Substitutions in a minibinder directed against an SRPBCC family protein

The starting design was a 91-residue minibinder that laid its first two helices against a helical stretch of the target, an SRPBCC family protein from Actinomycetes, and reached a neighbouring strand and loop with its second and third. All structures and binding outcomes described here were predicted by computation, and none was measured.

Target sequence: MFTIESHVVIARAPEDVFRFVADQTNAPKWQSGLIEVRRLTPGPIGVGTEQAFVRRVAGRRFEARNRFVRFEPGRLVAFEINDGSISGDVEYRVEPHSAGTLLTCVMRMTTHGLTRLAEPILRRAIEREVRQSDPELVAILESEAESSAGLASAA

Starting binder sequence: EPFSREERRDIIRRLAAEAGDDPEELRTGFVYIYLLFDINYGDYWEDDGEEGRRARKHRAELQRMMREFEDAPDDEKRELFRRAVRFLLSL

Folding the sequences together gives this model.
């Protein structure tokens, strides 16, 4: 088992950051290696929402299902992952910050079978993905704020 | 963060020793060998110099080995996996 925690400050209102991050169909826009996210359950986002995540790893495509297990509108969303060799819990939390929003992500991962020998590899691969994805998330959310402000001014 | 030479060799050897003849286990081991390579050499993918050219050449070779592994009969997959192990240990 290992835990990865990341923090990023985004110059955007907490409600806007949460709305974007909680809608996991946005994830391919900012997470490298993630090809597609499809909603599997009907209705509004909440506990029990399930989604299929399609990733490309080492040139291979595979799909995993995630299920929301905690949901506090405007503040927190967490989901569970299980693909047989890896089980995990991922939580996103937003808090007000003087520069906008503090977004926190906590990932808790457990490895099974042969993958237990590869845990150091998996940990570093996830850390690398986070390092690459966080700046993209910030760029997207701060760019959308600029576009919205421009449209409001033109109106 | 890259693995030290000793760390990567230790992990690779243990994976190679514990992976049996099960095609799914071998595929999993191959994926992790590829990810280890990507962790140590990924920062060179866009480098215009000799290090970038060398890293991209090694990536192309490992990707070719992975395609050959996937296309091979199940009873050949262990040997193809071991070739990838030897390749990565040579780097």
């Amino acid at each position: 088992m290992f835990t990865i925690e990341s923090h990023v400050v985004i110059a955007r209102a907490p409600e806007d950051v949460f709305r974007f991050v909680a809608d996991q169909t946005n994830a391919p826009k900012w997470q490298s290696g993630l090809i597609e996210v499809r909603r599997l359950t009907p209705g509004p986002i909440g506990v029990g929402t399930e989604q299929a995540f399609v990733r490309r790893v080492a040139g291979r495509r595979f799909e995993a299902r995630n299920r929301f297990v905690r949901f506090e509108p405007g503040r927190l969303v967490a989901f569970e992952i299980n693909d047989g060799s890896i089980s995990g819990d991922v939580e996103y939390r937003v808090e007000p910050h003087s520069a906008g929003t503090l977004l926190t992500c906590v990932m808790r991962m457990t490895t099974h079978g042969l993958t237990r020998l590869a845990e150091p590899i998996l940990r570093r691969a996830i850390e690398r993905e986070v390092r690459q994805s966080d700046p993209e998330l910030v760029a997207i959310l701060e760019s959308e704020a600029e576009s919205s402000a421009g449209l409001a001014s033109a109106a | 963060e890259p693995f030290s030479r000793e760390e990567r060799r230790d992990i690779i050897r243990r994976l190679a020793a514990e992976a049996g003849d099960d095609p799914e286990e071998l595929r999993t081991g191959f994926v992790y060998i590829y990810l280890l390579f990507d962790i140590n050499y990924g920062d060179y993918w866009e480098d215009d110099g000799e290090e970038g050219r060398r890293a991209r050449k090694h990536r192309a070779e490992l990707q070719r080995m992975m395609r050959e592994f996937e296309d091979a009969p199940d009873d050949e997959k262990r040997e193809l996996f071991r070739r990838a192990v030897r390749f990565l240990l040579s780097l």

Binder residues F3, I11, Y32, L36 and I39 surrounded target I121, while binder L15, E18 and E25 covered target L114 and L117. Binder E7 formed a salt bridge with target R124. To one side, binder Y34, M66 and E70 lay against the patch formed by target A58 and R60.

In trial 1, E18L and M66Q, introduced into the binder, gave a predicted affinity far below that of the starting design. L18 still met target L117, whereas Q66 exchanged the methionine's packing against target A58 and R60 for a hydrogen bond to the A58 backbone. Binder I11 and L15 also parted from target P120 and L114, respectively, suggesting that the new bond did not repay the lost nonpolar contact.

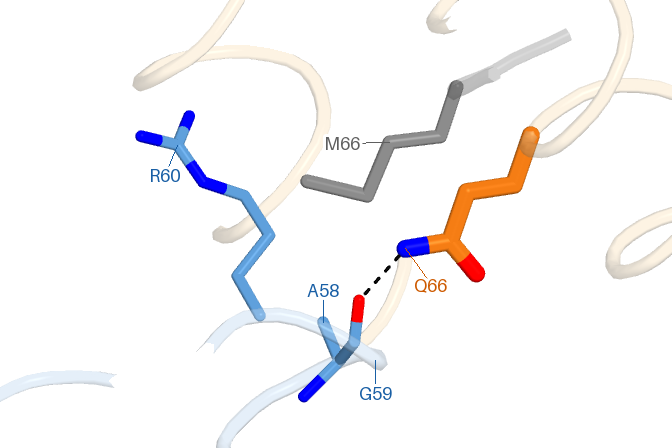
M66Q beside target A58, G59 and R60, with the old side chain gray, the new one orange and target residues blue. Throughout, dashed lines are the polar contacts of just the one model drawn; the discussion ignores those that don't recur across predictions.

Upon P2V and F3L in trial 2, the complex was predicted to form far less readily. Position 2 only grazed target R124 in either form. L3 kept target P120 and I121 but no longer reached R124, which also lost its salt bridge with binder E7. The larger aromatic ring may have helped hold that arginine in place.

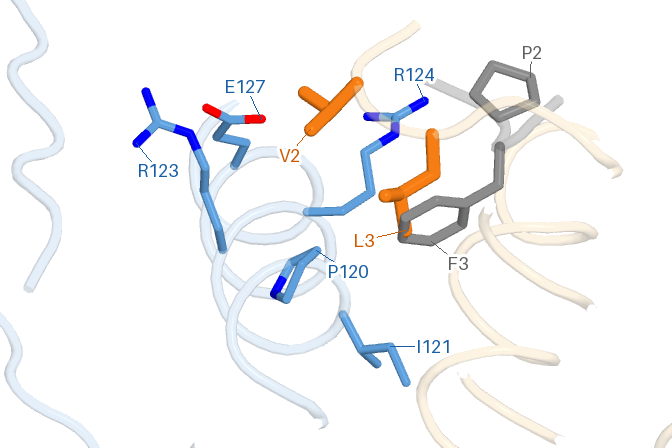
F3L and P2V near target P120, I121 and R124.

Trial 3, I11W with D43Y, amounted to a downgrade in modelled binding. W11 added target L117 to its contacts, and Y43 stayed at the fringe near target R128. Despite small gains elsewhere, binder F3 lost target P120, binder L15 lost target L114 and the E7 salt bridge broke, as if the bulky indole had displaced its neighbours.

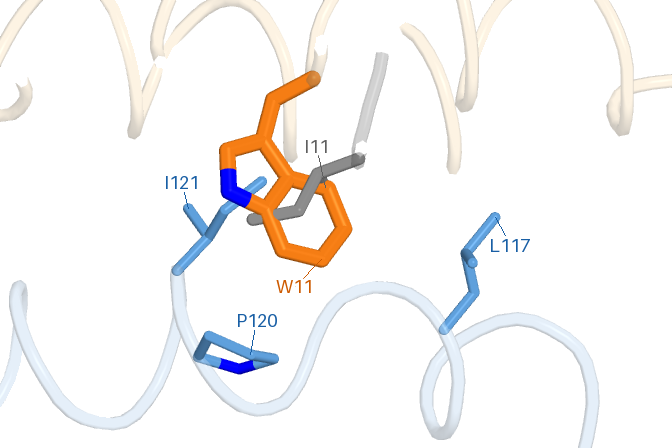
I11W with target L117, P120 and I121.

With R14D and L36R in trial 4, predicted affinity was greatly diminished versus the working design. Binder R14 had only brushed target L117, but L36 had rested against target I121. The variant could not be placed reliably, so its contacts were unknown, although a charge in that nonpolar cluster was a plausible cause.

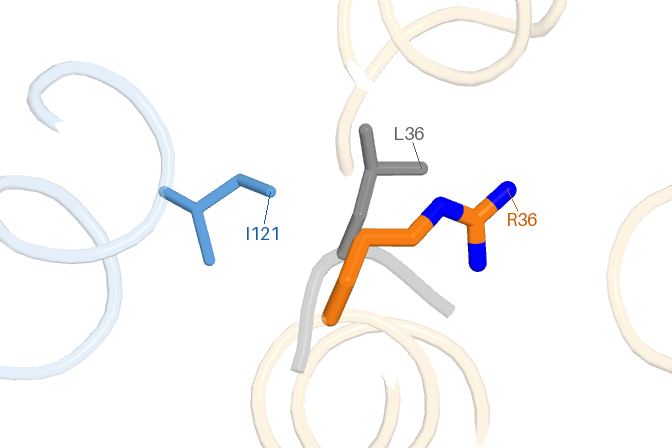
L36R with target I121.

In trial 5, introducing F3L and L36K severely compromised the expected affinity. Both original side chains had touched target I121, and again no dependable binding arrangement emerged. Lysine probably suited position 36 as poorly as arginine, but F3L had also appeared in a failed pair and could have shared the blame.

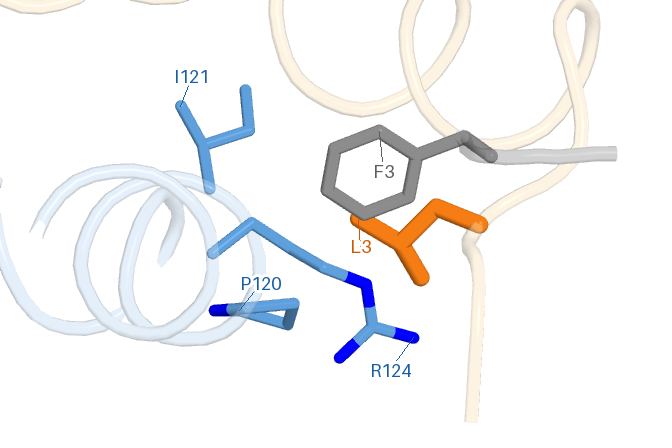
F3L with target P120, I121 and R124.

After R27H and D38V in trial 6, the modelled complex formed about as readily as before. Unlike the arginine, H27 made steady contacts, hydrogen bonding to target R60 and lying against R60 and F62. Position 38 stayed marginal to target R128. The added contacts brought no clear benefit, and the pair was not kept.

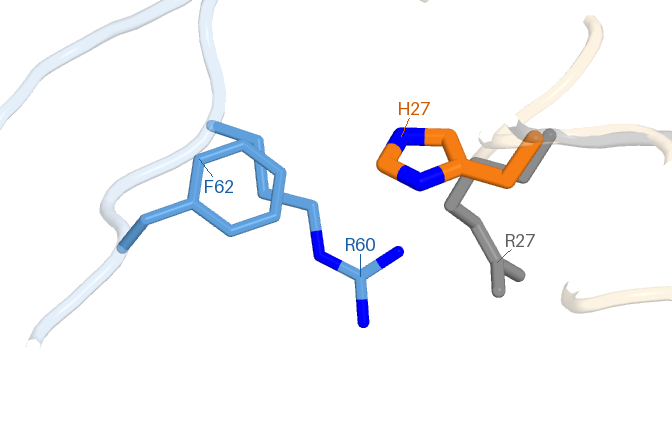
R27H with target R60 and F62.

Trial 7, R9E with E18G, was an upgrade to predicted binding and became the working design. Position 9 had no stable target contact before or after. G18 gave up the glutamate's packing against target L117, only skimming it and L114, and binder I39 lost target I121. The contacts did not explain the gain, though together with trial 1 it hinted that a small residue suited position 18.

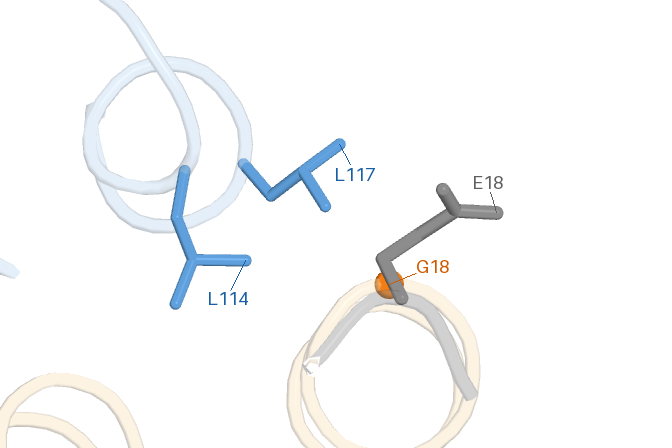
E18G with target L114 and L117.

For E7R and I11T in trial 8, computed affinity fell far below that of the working design. Reversing the charge at position 7 removed the salt bridge to target R124, and the smaller, polar T11 retained target I121 but not P120. A salt bridge between binder E70 and target R60 also disappeared. New contacts elsewhere, including a hydrogen bond from the binder E1 backbone to R124, apparently did not compensate.

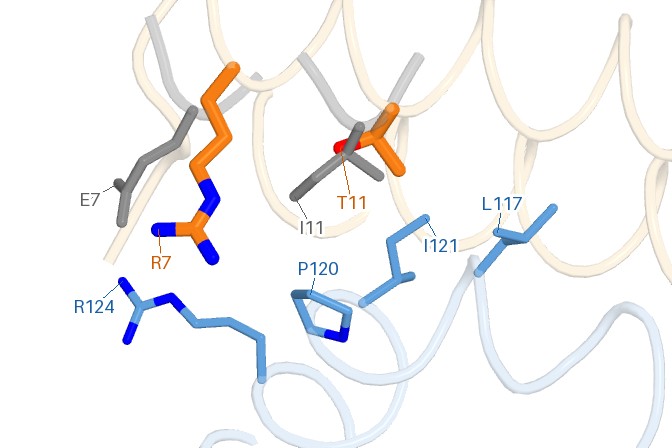
I11T and E7R near target P120, I121 and R124.

Introduced in trial 9, E1S and T28L improved the predicted affinity and were carried forward. S1 lost the glutamate's faint contacts with target R124 and R131, while L28 extended a light touch on target T115 to S85 and L114. Binder Y32 gained a hydrogen bond to T115, binder P2 met R124, and binder I39 regained target I121. The E7 salt bridge and some F3 and I11 packing were lost, so the benefit may have come from an overall resettling of the binder.

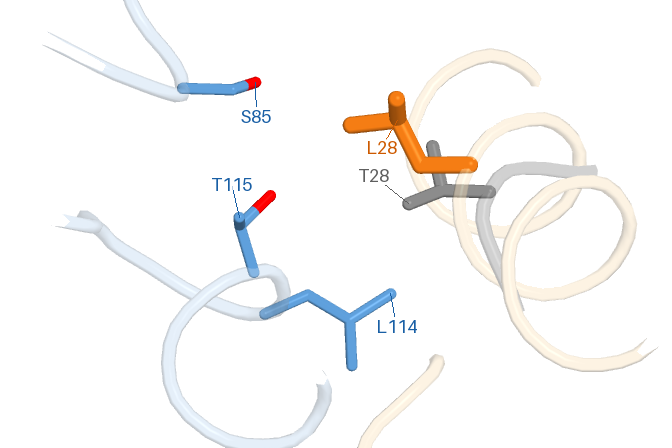
T28L with target S85, L114 and T115.

Upon A19G and R27H in trial 10, the complex was expected to form about as readily, and the working design stood. G19 loosened the contact with target L114. H27 replaced a close approach of like charges with a hydrogen bond to target R60, but binder E70 lost its salt bridge to that arginine. These effects may have cancelled.

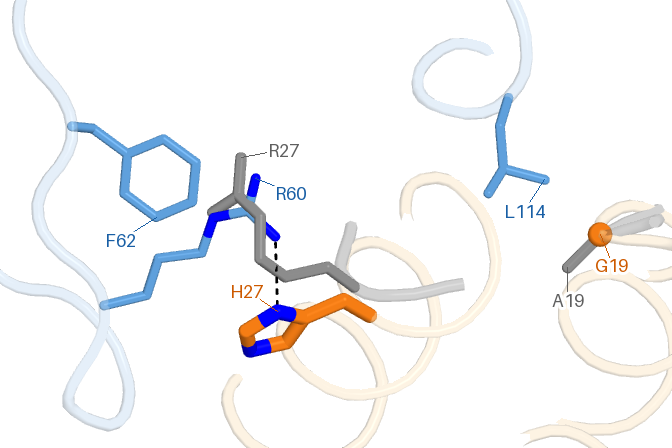
R27H and A19G with target R60, F62 and L114.

Trial 11, D38W with I39Q, represented a downgrade to computed binding. In the working design, D38 held target R128 through a salt bridge and a backbone hydrogen bond, and W38 kept neither. Q39 hydrogen bonded to the backbone of target I121 but surrendered the isoleucine's packing against I121, R124 and A125. Either loss could have accounted for the decline.

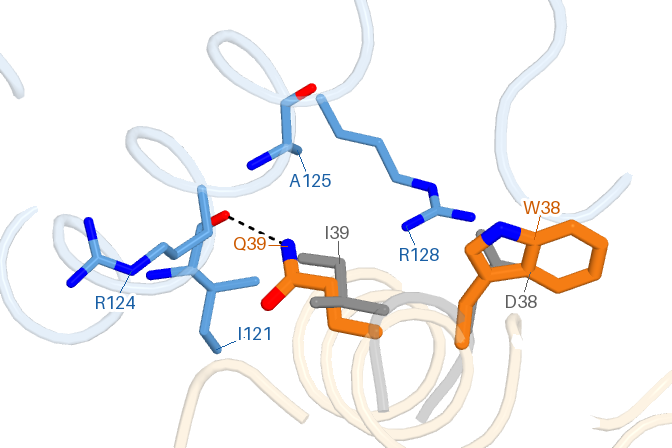
I39Q and D38W with target I121, R124, A125 and R128.

With L15N and L35N in trial 12, predicted affinity dropped sharply. L15 had covered target L114 and L117, and L35 had covered target V57. No trustworthy complex was obtained with the asparagines, consistent with small polar amides being poor partners for these aliphatic surfaces.

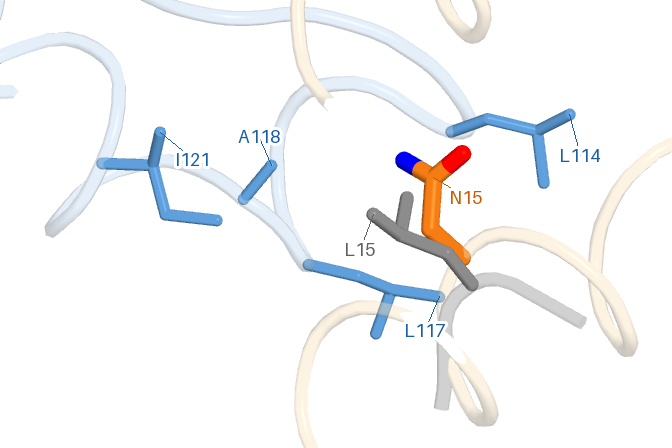
L15N with target L114, L117, A118 and I121.

In trial 13, introducing L35I and R67D gave a higher predicted affinity, and both entered the working design. I35 kept target V57 and also reached I121, linking the target's strand and helix, whereas position 67 made no lasting contact in either form. Binder F3 recovered target I121, binder I11 recovered target P120, and the E7 salt bridge returned. A better fit of the branched isoleucine seemed likely, although its effect was not separated from the charge change.

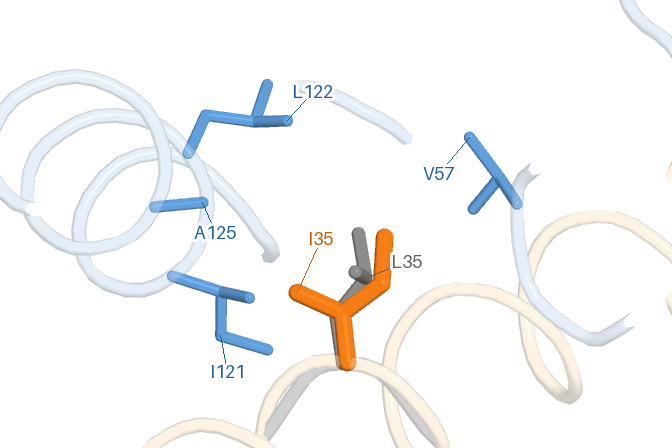
L35I with target V57, I121, L122 and A125.

Following D38E and R59W in trial 14, the modelled complex formed less readily. E38 preserved the backbone hydrogen bond to target R128 but not the salt bridge, and binder E7 lost its bridge to target R124. Binder position 59 remained without steady target contact. Side-chain length, and not just charge, may therefore have mattered at position 38.

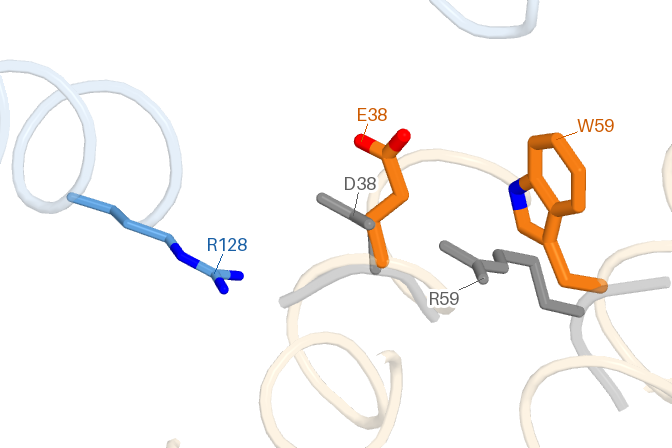
D38E and R59W with target R128.

Trial 15, L28I with I39V, was a step down in predicted binding. I28 settled against target L114, but binder A19 and E25 lost that residue, and binder Y32 lost its hydrogen bond to target T115. The shorter V39 retained target R124 and A125 without reaching I121. Y32 picked up I121, seemingly too little to offset these losses.

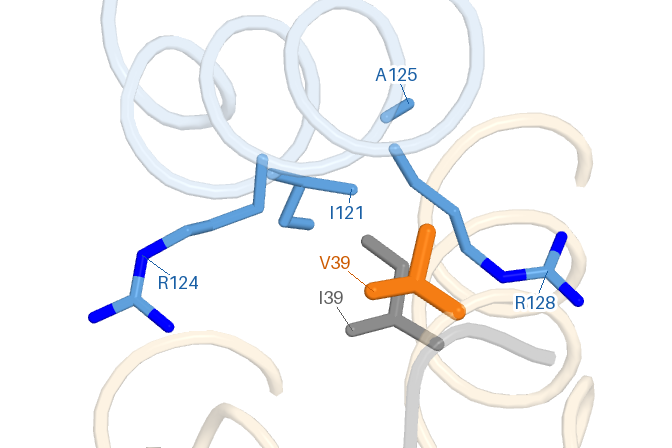
I39V with target I121, R124, A125 and R128.

For I35Q and L36R in trial 16, expected affinity was greatly diminished versus the working design. Both original residues had contacted target I121, and I35 had also met target V57. Like the other variants charged at position 36, this one could not be positioned with confidence, which suggested that the centre of the interface needed to remain nonpolar.

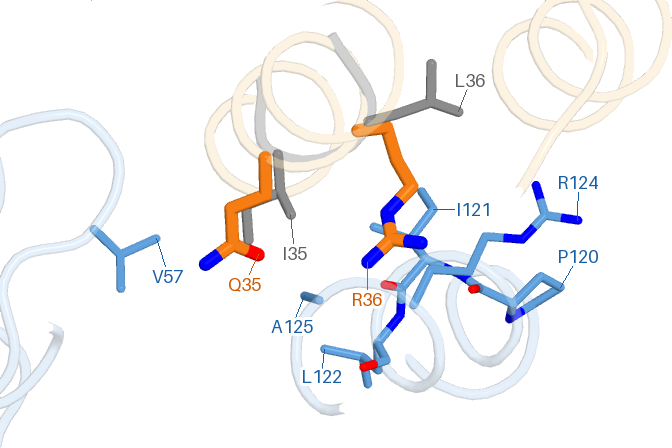
I35Q and L36R, with the variant laid onto the earlier design's pose, near target V57, I121, L122 and A125.

The best design overall came from trial 13 and carried E1S, R9E, E18G, T28L, L35I and R67D. It was predicted to bind far better than the starting design, through a confidently modelled interface.

Final binder sequence: SPFSREEREDIIRRLAAGAGDDPEELRLGFVYIYILFDINYGDYWEDDGEEGRRARKHRAELQRMMDEFEDAPDDEKRELFRRAVRFLLSL

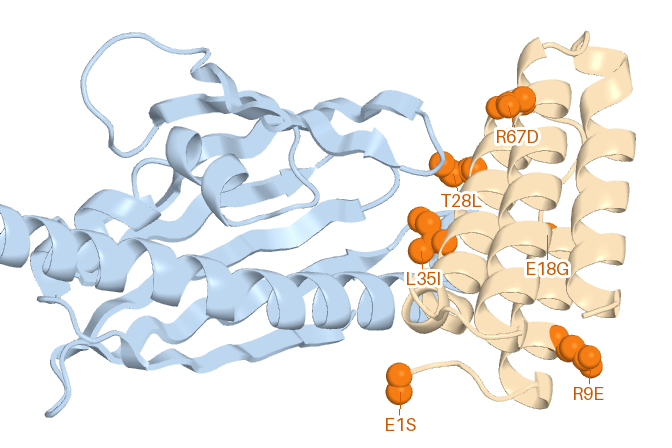
The whole final complex, with the target pale blue, the binder pale orange and side chains that differ from the start as orange spheres.

Taken together, the predictions favored a close-fitting nonpolar collar around target I121, with an aromatic ring at binder position 3 and medium-sized aliphatic side chains at 11, 35, 36 and 39. They also favored binder L15 over target L114 and L117, and binder Y32, which combined packing with a hydrogen bond to target T115. At the rim, acidic binder residues E7, D38 and E70 paired with target R124, R128 and R60, although individual bridges were sometimes lost without a net penalty. Glycine at binder position 18 and leucine at 28 accompanied gains, and either arginine or histidine was tolerated at 27.

Because substitutions came in pairs, these positional preferences remained inferences. The changes to avoid in the binder, as predicted, were positive charge at 7 or 36, polar side chains at 11, 15, 35 or 39, smaller residues at 3 or 39, and tryptophan at 11 or 38. Variants that traded a hydrophobic side chain's packing for a glutamine hydrogen bond were likewise predicted to bind less well.